# Shaping a minibinder against a mitochondrial protease subunit

The target is a mitochondrial inner membrane protease subunit from Cnidaria. Every structure here is modelled, so each effect on binding is a prediction, not a measurement.

Target sequence: MTLFRVLYGVTAATSCLYVFGEYIAEFTMLVGPSMEPTLNNSSTENIVVTEHVTSRLRTLRRGDIVVVRSPQDPRNLVCKRITAMAGDLVDDGASGYLKVPKGHIWLLGDNQENSTDSRDYGPVPYGLVRGRVCYKVWPLSEFGKIKSPAIYEEQSLP

Starting binder: MSEEEKEESEEERRRRYRRMMRRNMKEVLKEIKGRIKIFLIHLTIAIALYALGGPSDKEFAFVLIEAILELEAIGKHIKIYLEVVEANQ

A model of the two together, with the target as the first chain:
Amino acid sequence: MTLFRVLYGVTAATSCLYVFGEYIAEFTMLVGPSMEPTLNNSSTENIVVTEHVTSRLRTLRRGDIVVVRSPQDPRNLVCKRITAMAGDLVDDGASGYLKVPKGHIWLLGDNQENSTDSRDYGPVPYGLVRGRVCYKVWPLSEFGKIKSPAIYEEQSLP
Amino acid sequence: MSEEEKEESEEERRRRYRRMMRRNMKEVLKEIKGRIKIFLIHLTIAIALYALGGPSDKEFAFVLIEAILELEAIGKHIKIYLEVVEANQ
């Protein structure tokens, strides 16, 4: 009786946590300098909350920070900022301007001098997005909501 | 730079891009298979414990609902994967 009740409780709890992580949000540890100074600006690697609701509803916007499956090493995840969406013109560097294809996004790291991003591997299919980064939870001194820089809200308008 | 050199360079970039995407899709499929495994483990344990008379009918129904949500999530990931494959052809 007691053993079976405990085992059933553990099964229900693990199922609940799994479903929560699939539908709502999960923790992600960020490694590397590509999003400095926004993320990983100190010597401590940040742990963030990655939410899935915005990506499931297809309501991601320019300026959102996303976790995506790395195009260059698909076993890894990378964290970048969406700077352009489908239909936008972006500077490809080599070929001039490129229109972002339907179903794709353009990703740049905030630390543009030290970031491997869409400038290197091209536009990224929307399906590779795991989720949107919304909170810093580690280190505790940096705990809080991550806000989009004003530059993305105002520069995209003029 | 000649038009022929530009065309060859752009074609090579497209081939590299497609190769990267195929590797990504293989890893996504591997992840989907892992999610199916977790679903089957949850379902098997829940059925086995119910058969041994541990939970009430309500407790069992709750875990079955959670298993159905796991299956729906797997289905959505498969659909997203297929949409990405079609978009890159």
């Amino acid at each position: 009786m007691t053993l079976f009740r405990v085992l059933y409780g553990v099964t229900a709890a693990t199922s609940c946590l799994y479903v929560f992580g699939e539908y709502i949000a999960e923790f992600t540890m960020l490694v590397g300098p590509s999003m400095e100074p926004t993320l990983n600006n100190s010597s401590t690697e940040n742990i963030v909350v990655t939410e899935h609701v915005t990506s499931r509803l297809r309501t991601l916007r320019r300026g959102d920070i996303v976790v995506v499956r790395s195009p260059q090493d698909p076993r890894n995840l990378v964290c970048k900022r969406i700077t352009a969406m489908a239909g936008d013109l972006v500077d490809d560097g080599a070929s001039g301007y490129l229109k972002v294809p339907k179903g794709h996004i353009w990703l740049l790291g905030d630390n543009q001098e030290n970031s491997t991003d869409s400038r290197d591997y091209g536009p990224v299919p929307y399906g590779l997005v795991r989720g949107r980064v919304c909170y810093k939870v580690w280190p505790l001194s940096e705990f809080g909501k991550i806000k989009s820089p004003a530059i993305y809200e105002e520069q995209s308008l003029p | 730079m000649s038009e022929e050199e530009k065309e060859e360079s752009e074609e090579e970039r497209r081939r590299r891009y497609r190769r990267m995407m195929r590797r990504n899709m293989k890893e996504v499929l591997k992840e989907i298979k892992g999610r199916i495994k977790i679903f089957l483990i949850h379902l098997t344990i829940a059925i086995a414990l119910y058969a041994l008379g541990g939970p009430s009918d309500k407790e069992f129904a709750f875990v079955l609902i959670e298993a159905i949500l796991e299956l729906e999530a797997i289905g959505k990931h498969i659909k997203i994967y297929l949409e990405v494959v079609e978009a890159n052809q």

The 89-residue binder lays two helices against the target. Near their connecting loop, they cover a largely nonpolar target helix spanning F4 to Y23. Farther along, they meet target arginines R56, R58, R69 and R130, and loops containing P71 and P125.

## Along both binder helices

Problem: Binder E27 rests against target P74 and R75, and binder A73 against target E22 and Y23. Which binds more strongly, E27Y with A73H or the starting design?

Solution: The start, by a wide predicted margin. The variant has no reliable placement. Either ring might crowd the interface.

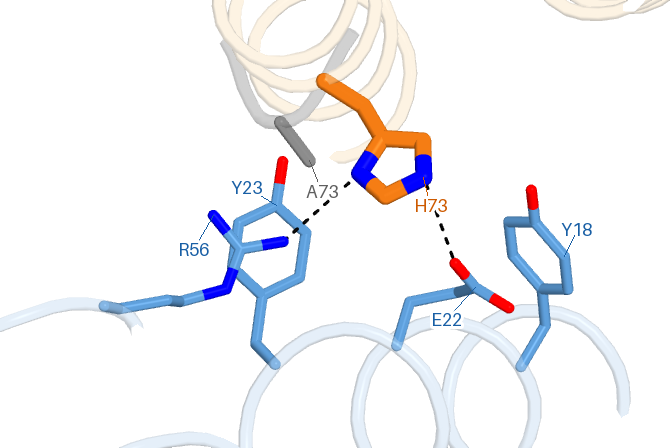
A73H near target Y18, E22, Y23 and R56, with the old side chain gray, the new one orange and target residues blue. Here and below, any dashes link polar atoms that lie close in one sampled model; the text follows the consensus of the predictions, so the two can differ.

Problem: Binder M20 touches target P71, Q72 and Y121, while binder H42 hydrogen-bonds to target S15. Would you keep or drop M20A with H42Q?

Solution: Drop it; predicted binding suffers. Alanine only grazes target P71, and glutamine finds no steady partner. Either loss could be responsible.

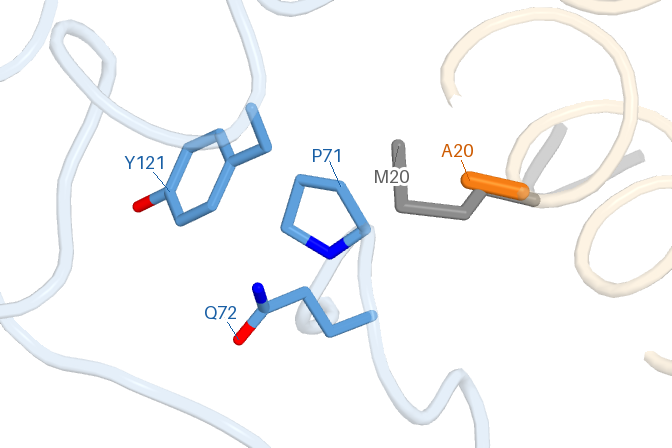
M20A beside target P71, Q72 and Y121.

Problem: Binder A87 just brushes target H104. In your view, does A87L make the binder stick better?

Solution: No, modelled binding is far worse. Leucine reaches target H104 and P125 while distant contacts shift, which does not explain so large a drop.

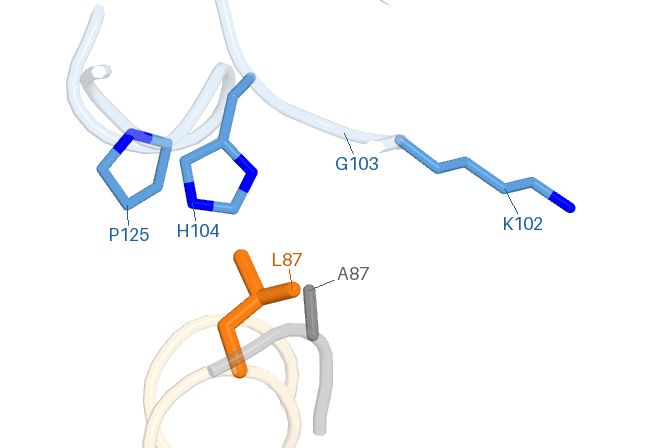
A87L beside target H104 and P125.

Problem: Binder E83 forms a salt bridge with target R58. Does E83A enhance binding?

Solution: No, it sharply reduces predicted binding, and no dependable bound arrangement emerges. Alanine cannot pair with arginine, suggesting that this bridge is an anchor.

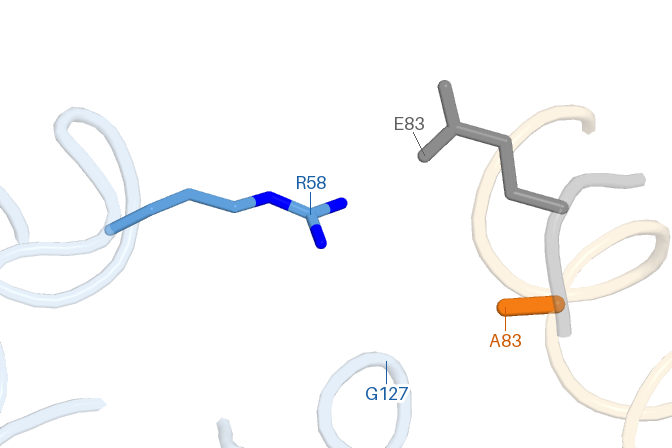
E83A beside target R58 and G127.

Problem: Binder E70 lies against target Y18. Can you tell whether binding gets worse or better with E70D?

Solution: Worse, the prediction says. Aspartate only skims target Y18 and Y23, and binder H42 loses its hydrogen bond to target S15. Glutamate's extra reach probably matters.

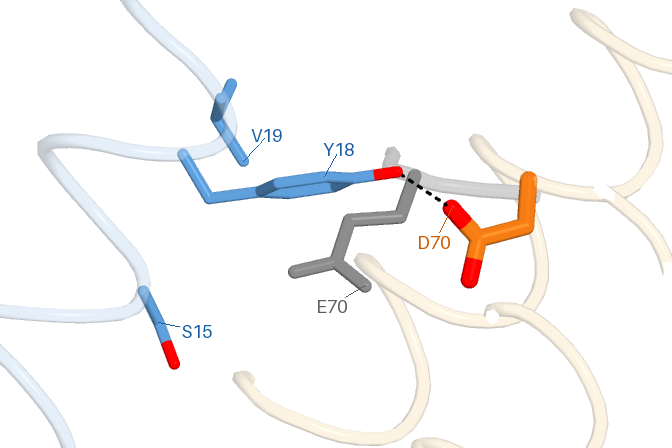
E70D beside target S15, Y18 and V19.

## The connecting loop and its flanking helices

Problem: Binder P55, in the loop, touches target Y8. In which direction does P55I shift affinity?

Solution: Upward; predicted affinity rises, and this variant becomes the running best. Isoleucine still meets target Y8, while binder L49, E59 and F62 gain contacts with target F4, Y8 and A12, respectively. Removing proline's constraint may let the region settle closer.

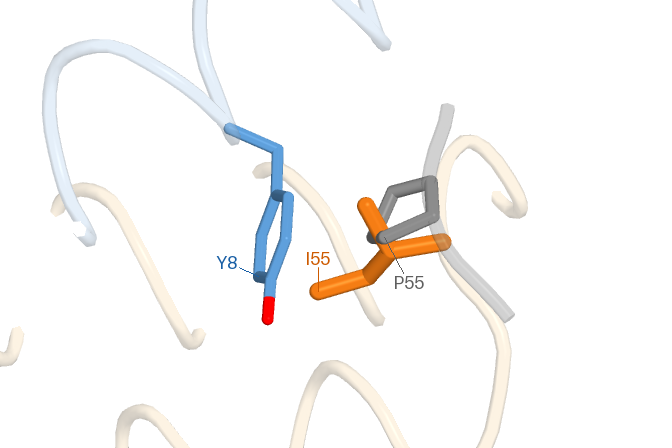
P55I beside target Y8.

Problem: Binder E31 forms salt bridges with target R69 and R130, and binder F62 touches target A12. Rank E31Y with F62N against the running best: which binds more strongly?

Solution: The running best is predicted to be much stronger, and the variant cannot be placed reliably. Lost charge pairing, lost nonpolar contact or both may be the cause.

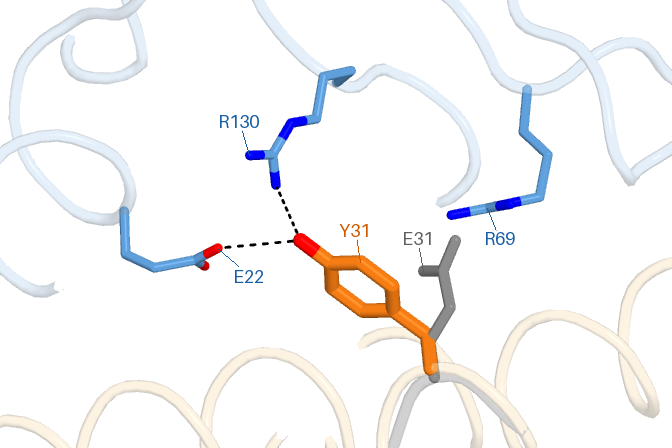
E31Y beside target E22, R69 and R130.

Problem: Binder M20 spans target P71, Q72 and Y121; binder E72 hydrogen-bonds to target Y23 and pairs with target R56. Would you keep or drop M20V with E72D?

Solution: Drop it; computed binding suffers. Valine retains only target P71, and aspartate only the bond to target Y23. Both variants shortening M20 fare worse, suggesting that length matters, though neither isolates it.

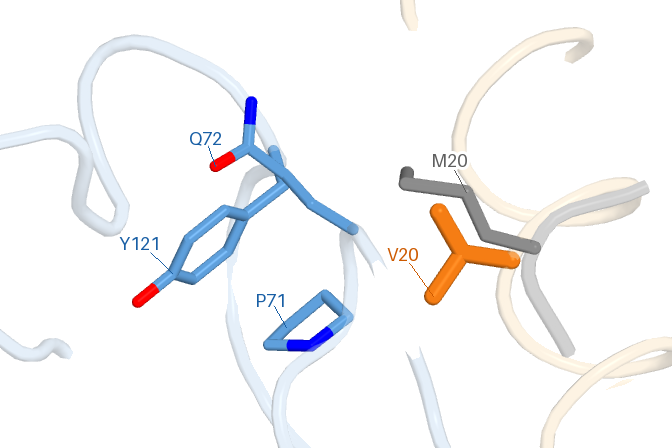
M20V beside target P71, Q72 and Y121.

Problem: Binder L52, late in the first helix, lightly touches target F4. Would you say L52R makes the binder stick better?

Solution: No, predicted binding is much worse, with no convincing placement. A charge probably suits this greasy stretch of the target poorly.

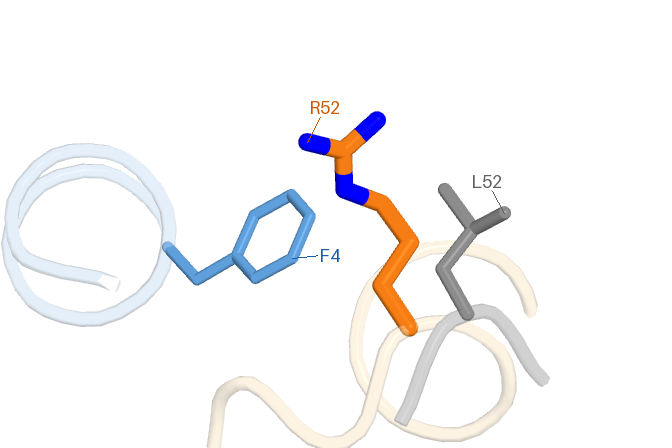
L52R, laid onto the earlier design's pose, beside target F4.

## Around target Y23 and the proline-bearing loops

Problem: Binder A73 touches target E22, and binder K76 lies against the similarly charged target R56. Does A73N with K76Y enhance binding?

Solution: Yes, it enhances predicted binding, and both replacements join P55I in the running best. Asparagine hydrogen-bonds to target E22 and R56; tyrosine rests on target R56 and bonds to target R58. New hydrogen bonds and reduced repulsion may both help.

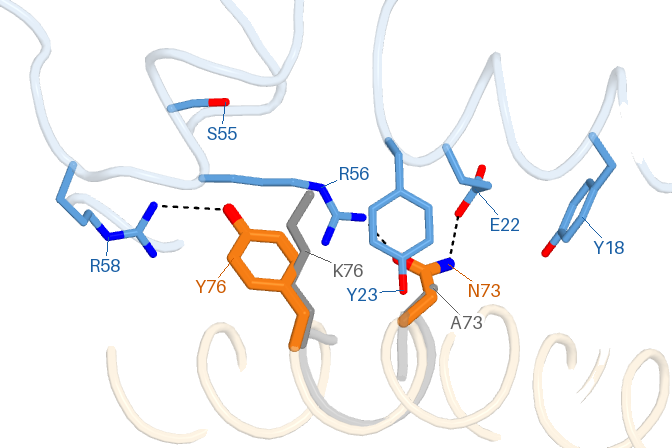
A73N and K76Y among target E22, Y23, R56 and R58.

Problem: Binder Y17 hydrogen-bonds to target H104 and the backbone of target P123. Does binding get worse or better with Y17W?

Solution: Most likely neither, by prediction, so tyrosine stays. Tryptophan keeps the backbone bond and trades target H104 for contact with target P125, perhaps an even exchange.

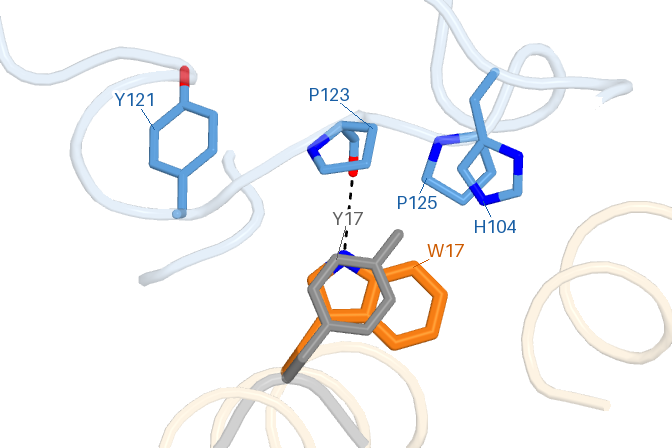
Y17W beside target H104, P123 and P125.

Problem: Binder E70 touches target Y18, and binder N73 bonds to target E22 and R56. Which way does E70T with N73W shift affinity?

Solution: Downward; predicted affinity drops steeply. Threonine makes no lasting contact, and tryptophan holds target E22 but loses Y23 and R56. Too little reach at binder position 70 or too much bulk at 73 would fit the earlier variants.

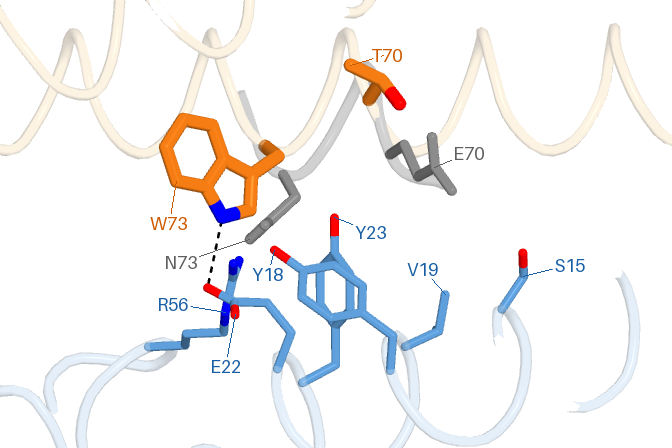
N73W and E70T among target Y18, E22, Y23 and R56.

Problem: Binder R23 bonds to the backbone of target Q72 and touches target P74. Which binds more strongly, R23Y or the running best?

Solution: Neither; their predicted binding looks equivalent, and arginine stays. The tyrosine keeps target P74 and bonds to target R75 instead, which may compensate.

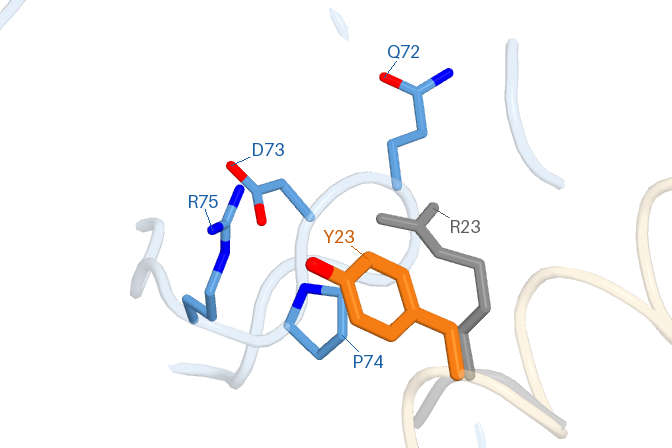
R23Y beside target Q72, P74 and R75.

## The face of the binder's second helix

Problem: Binder E59 pairs with target R5 and touches target Y8; binder L69 touches target V19 and bonds through its backbone to target Y23. Would you keep or drop E59D with L69Y?

Solution: Either way; computed binding hardly shifts, and neither is carried forward. Aspartate loses the salt bridge but gains a backbone bond to target Y8, while tyrosine adds contact with target Y23. The effects may be small or may cancel.

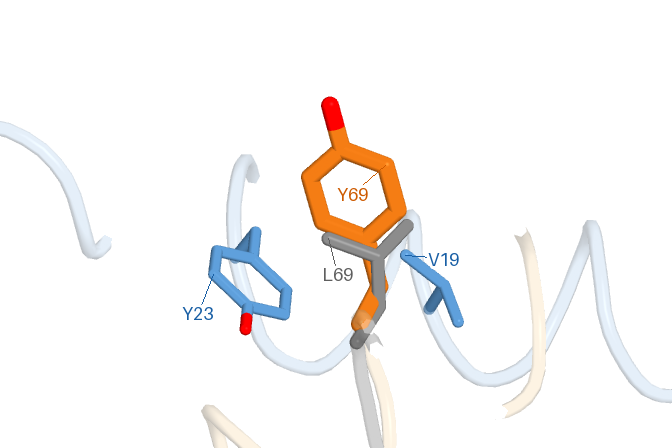
L69Y beside target V19 and Y23.

Problem: Binder E72 now leans on and hydrogen-bonds to target Y23. Do you think E72L makes the binder stick better?

Solution: No, predicted binding stays roughly where it was, and glutamate remains. Leucine scarcely reaches target Y23, so that hydrogen bond seems dispensable.

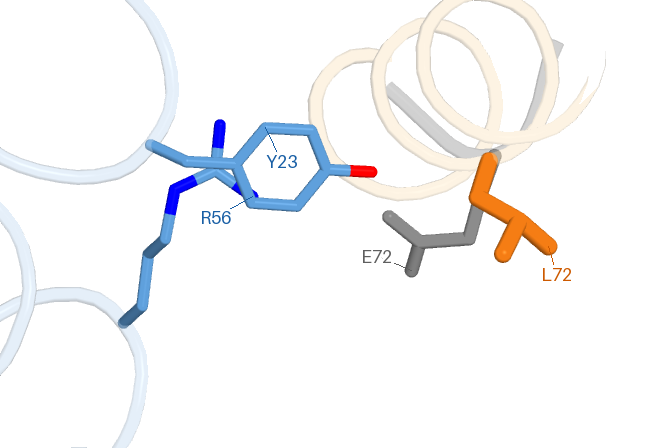
E72L beside target Y23 and R56.

Problem: Binder V63 touches target Y8, and binder I80 touches target G127. Does V63L with I80N enhance binding?

Solution: Yes, modelled binding improves, and both enter the running best. Leucine covers target Y8 and A12, while asparagine keeps target G127 and hydrogen-bonds to target R58. Fuller packing, the added bond or both could account for the gain.

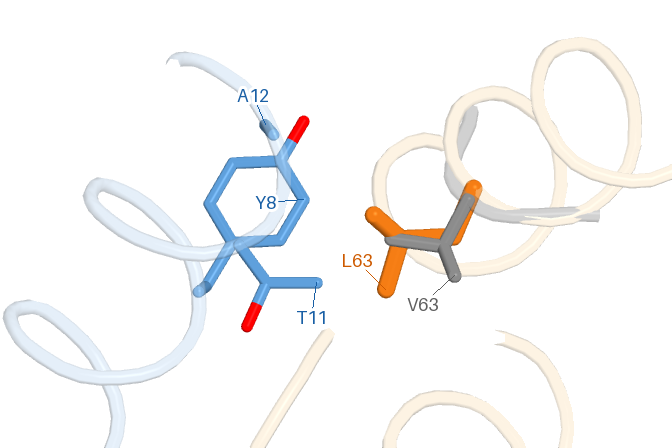
V63L beside target Y8, T11 and A12.

## The whole interface

The best design carries P55I, V63L, A73N, K76Y and I80N. It is predicted to bind far better than the start, with a confidently modelled interface.

Final binder: MSEEEKEESEEERRRRYRRMMRRNMKEVLKEIKGRIKIFLIHLTIAIALYALGGISDKEFAFLLIEAILELENIGYHIKNYLEVVEANQ

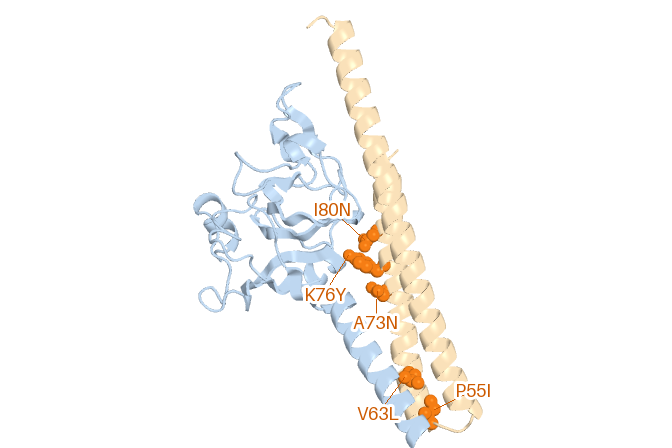
The final complex, with the target pale blue, the binder pale orange and side chains that differ from the start as orange spheres.

What does this target want? Against target F4, Y8 and A12, the predictions favor nonpolar binder residues: L52, I55, F62 and L63. Around target E22, R56 and R58, they favor neutral hydrogen-bonding partners, binder N73, Y76 and N80, although each arrives in a paired replacement.

They also favor an acid at binder position 83 facing target R58, probably another at 31 facing target R69 and R130, and long side chains at binder 70 and probably 20. Binder positions 17, 23, 59, 69 and 72 tolerate some change. The predictions argue against arginine at binder 52, leucine at 87 and, less certainly, bulky rings at 73.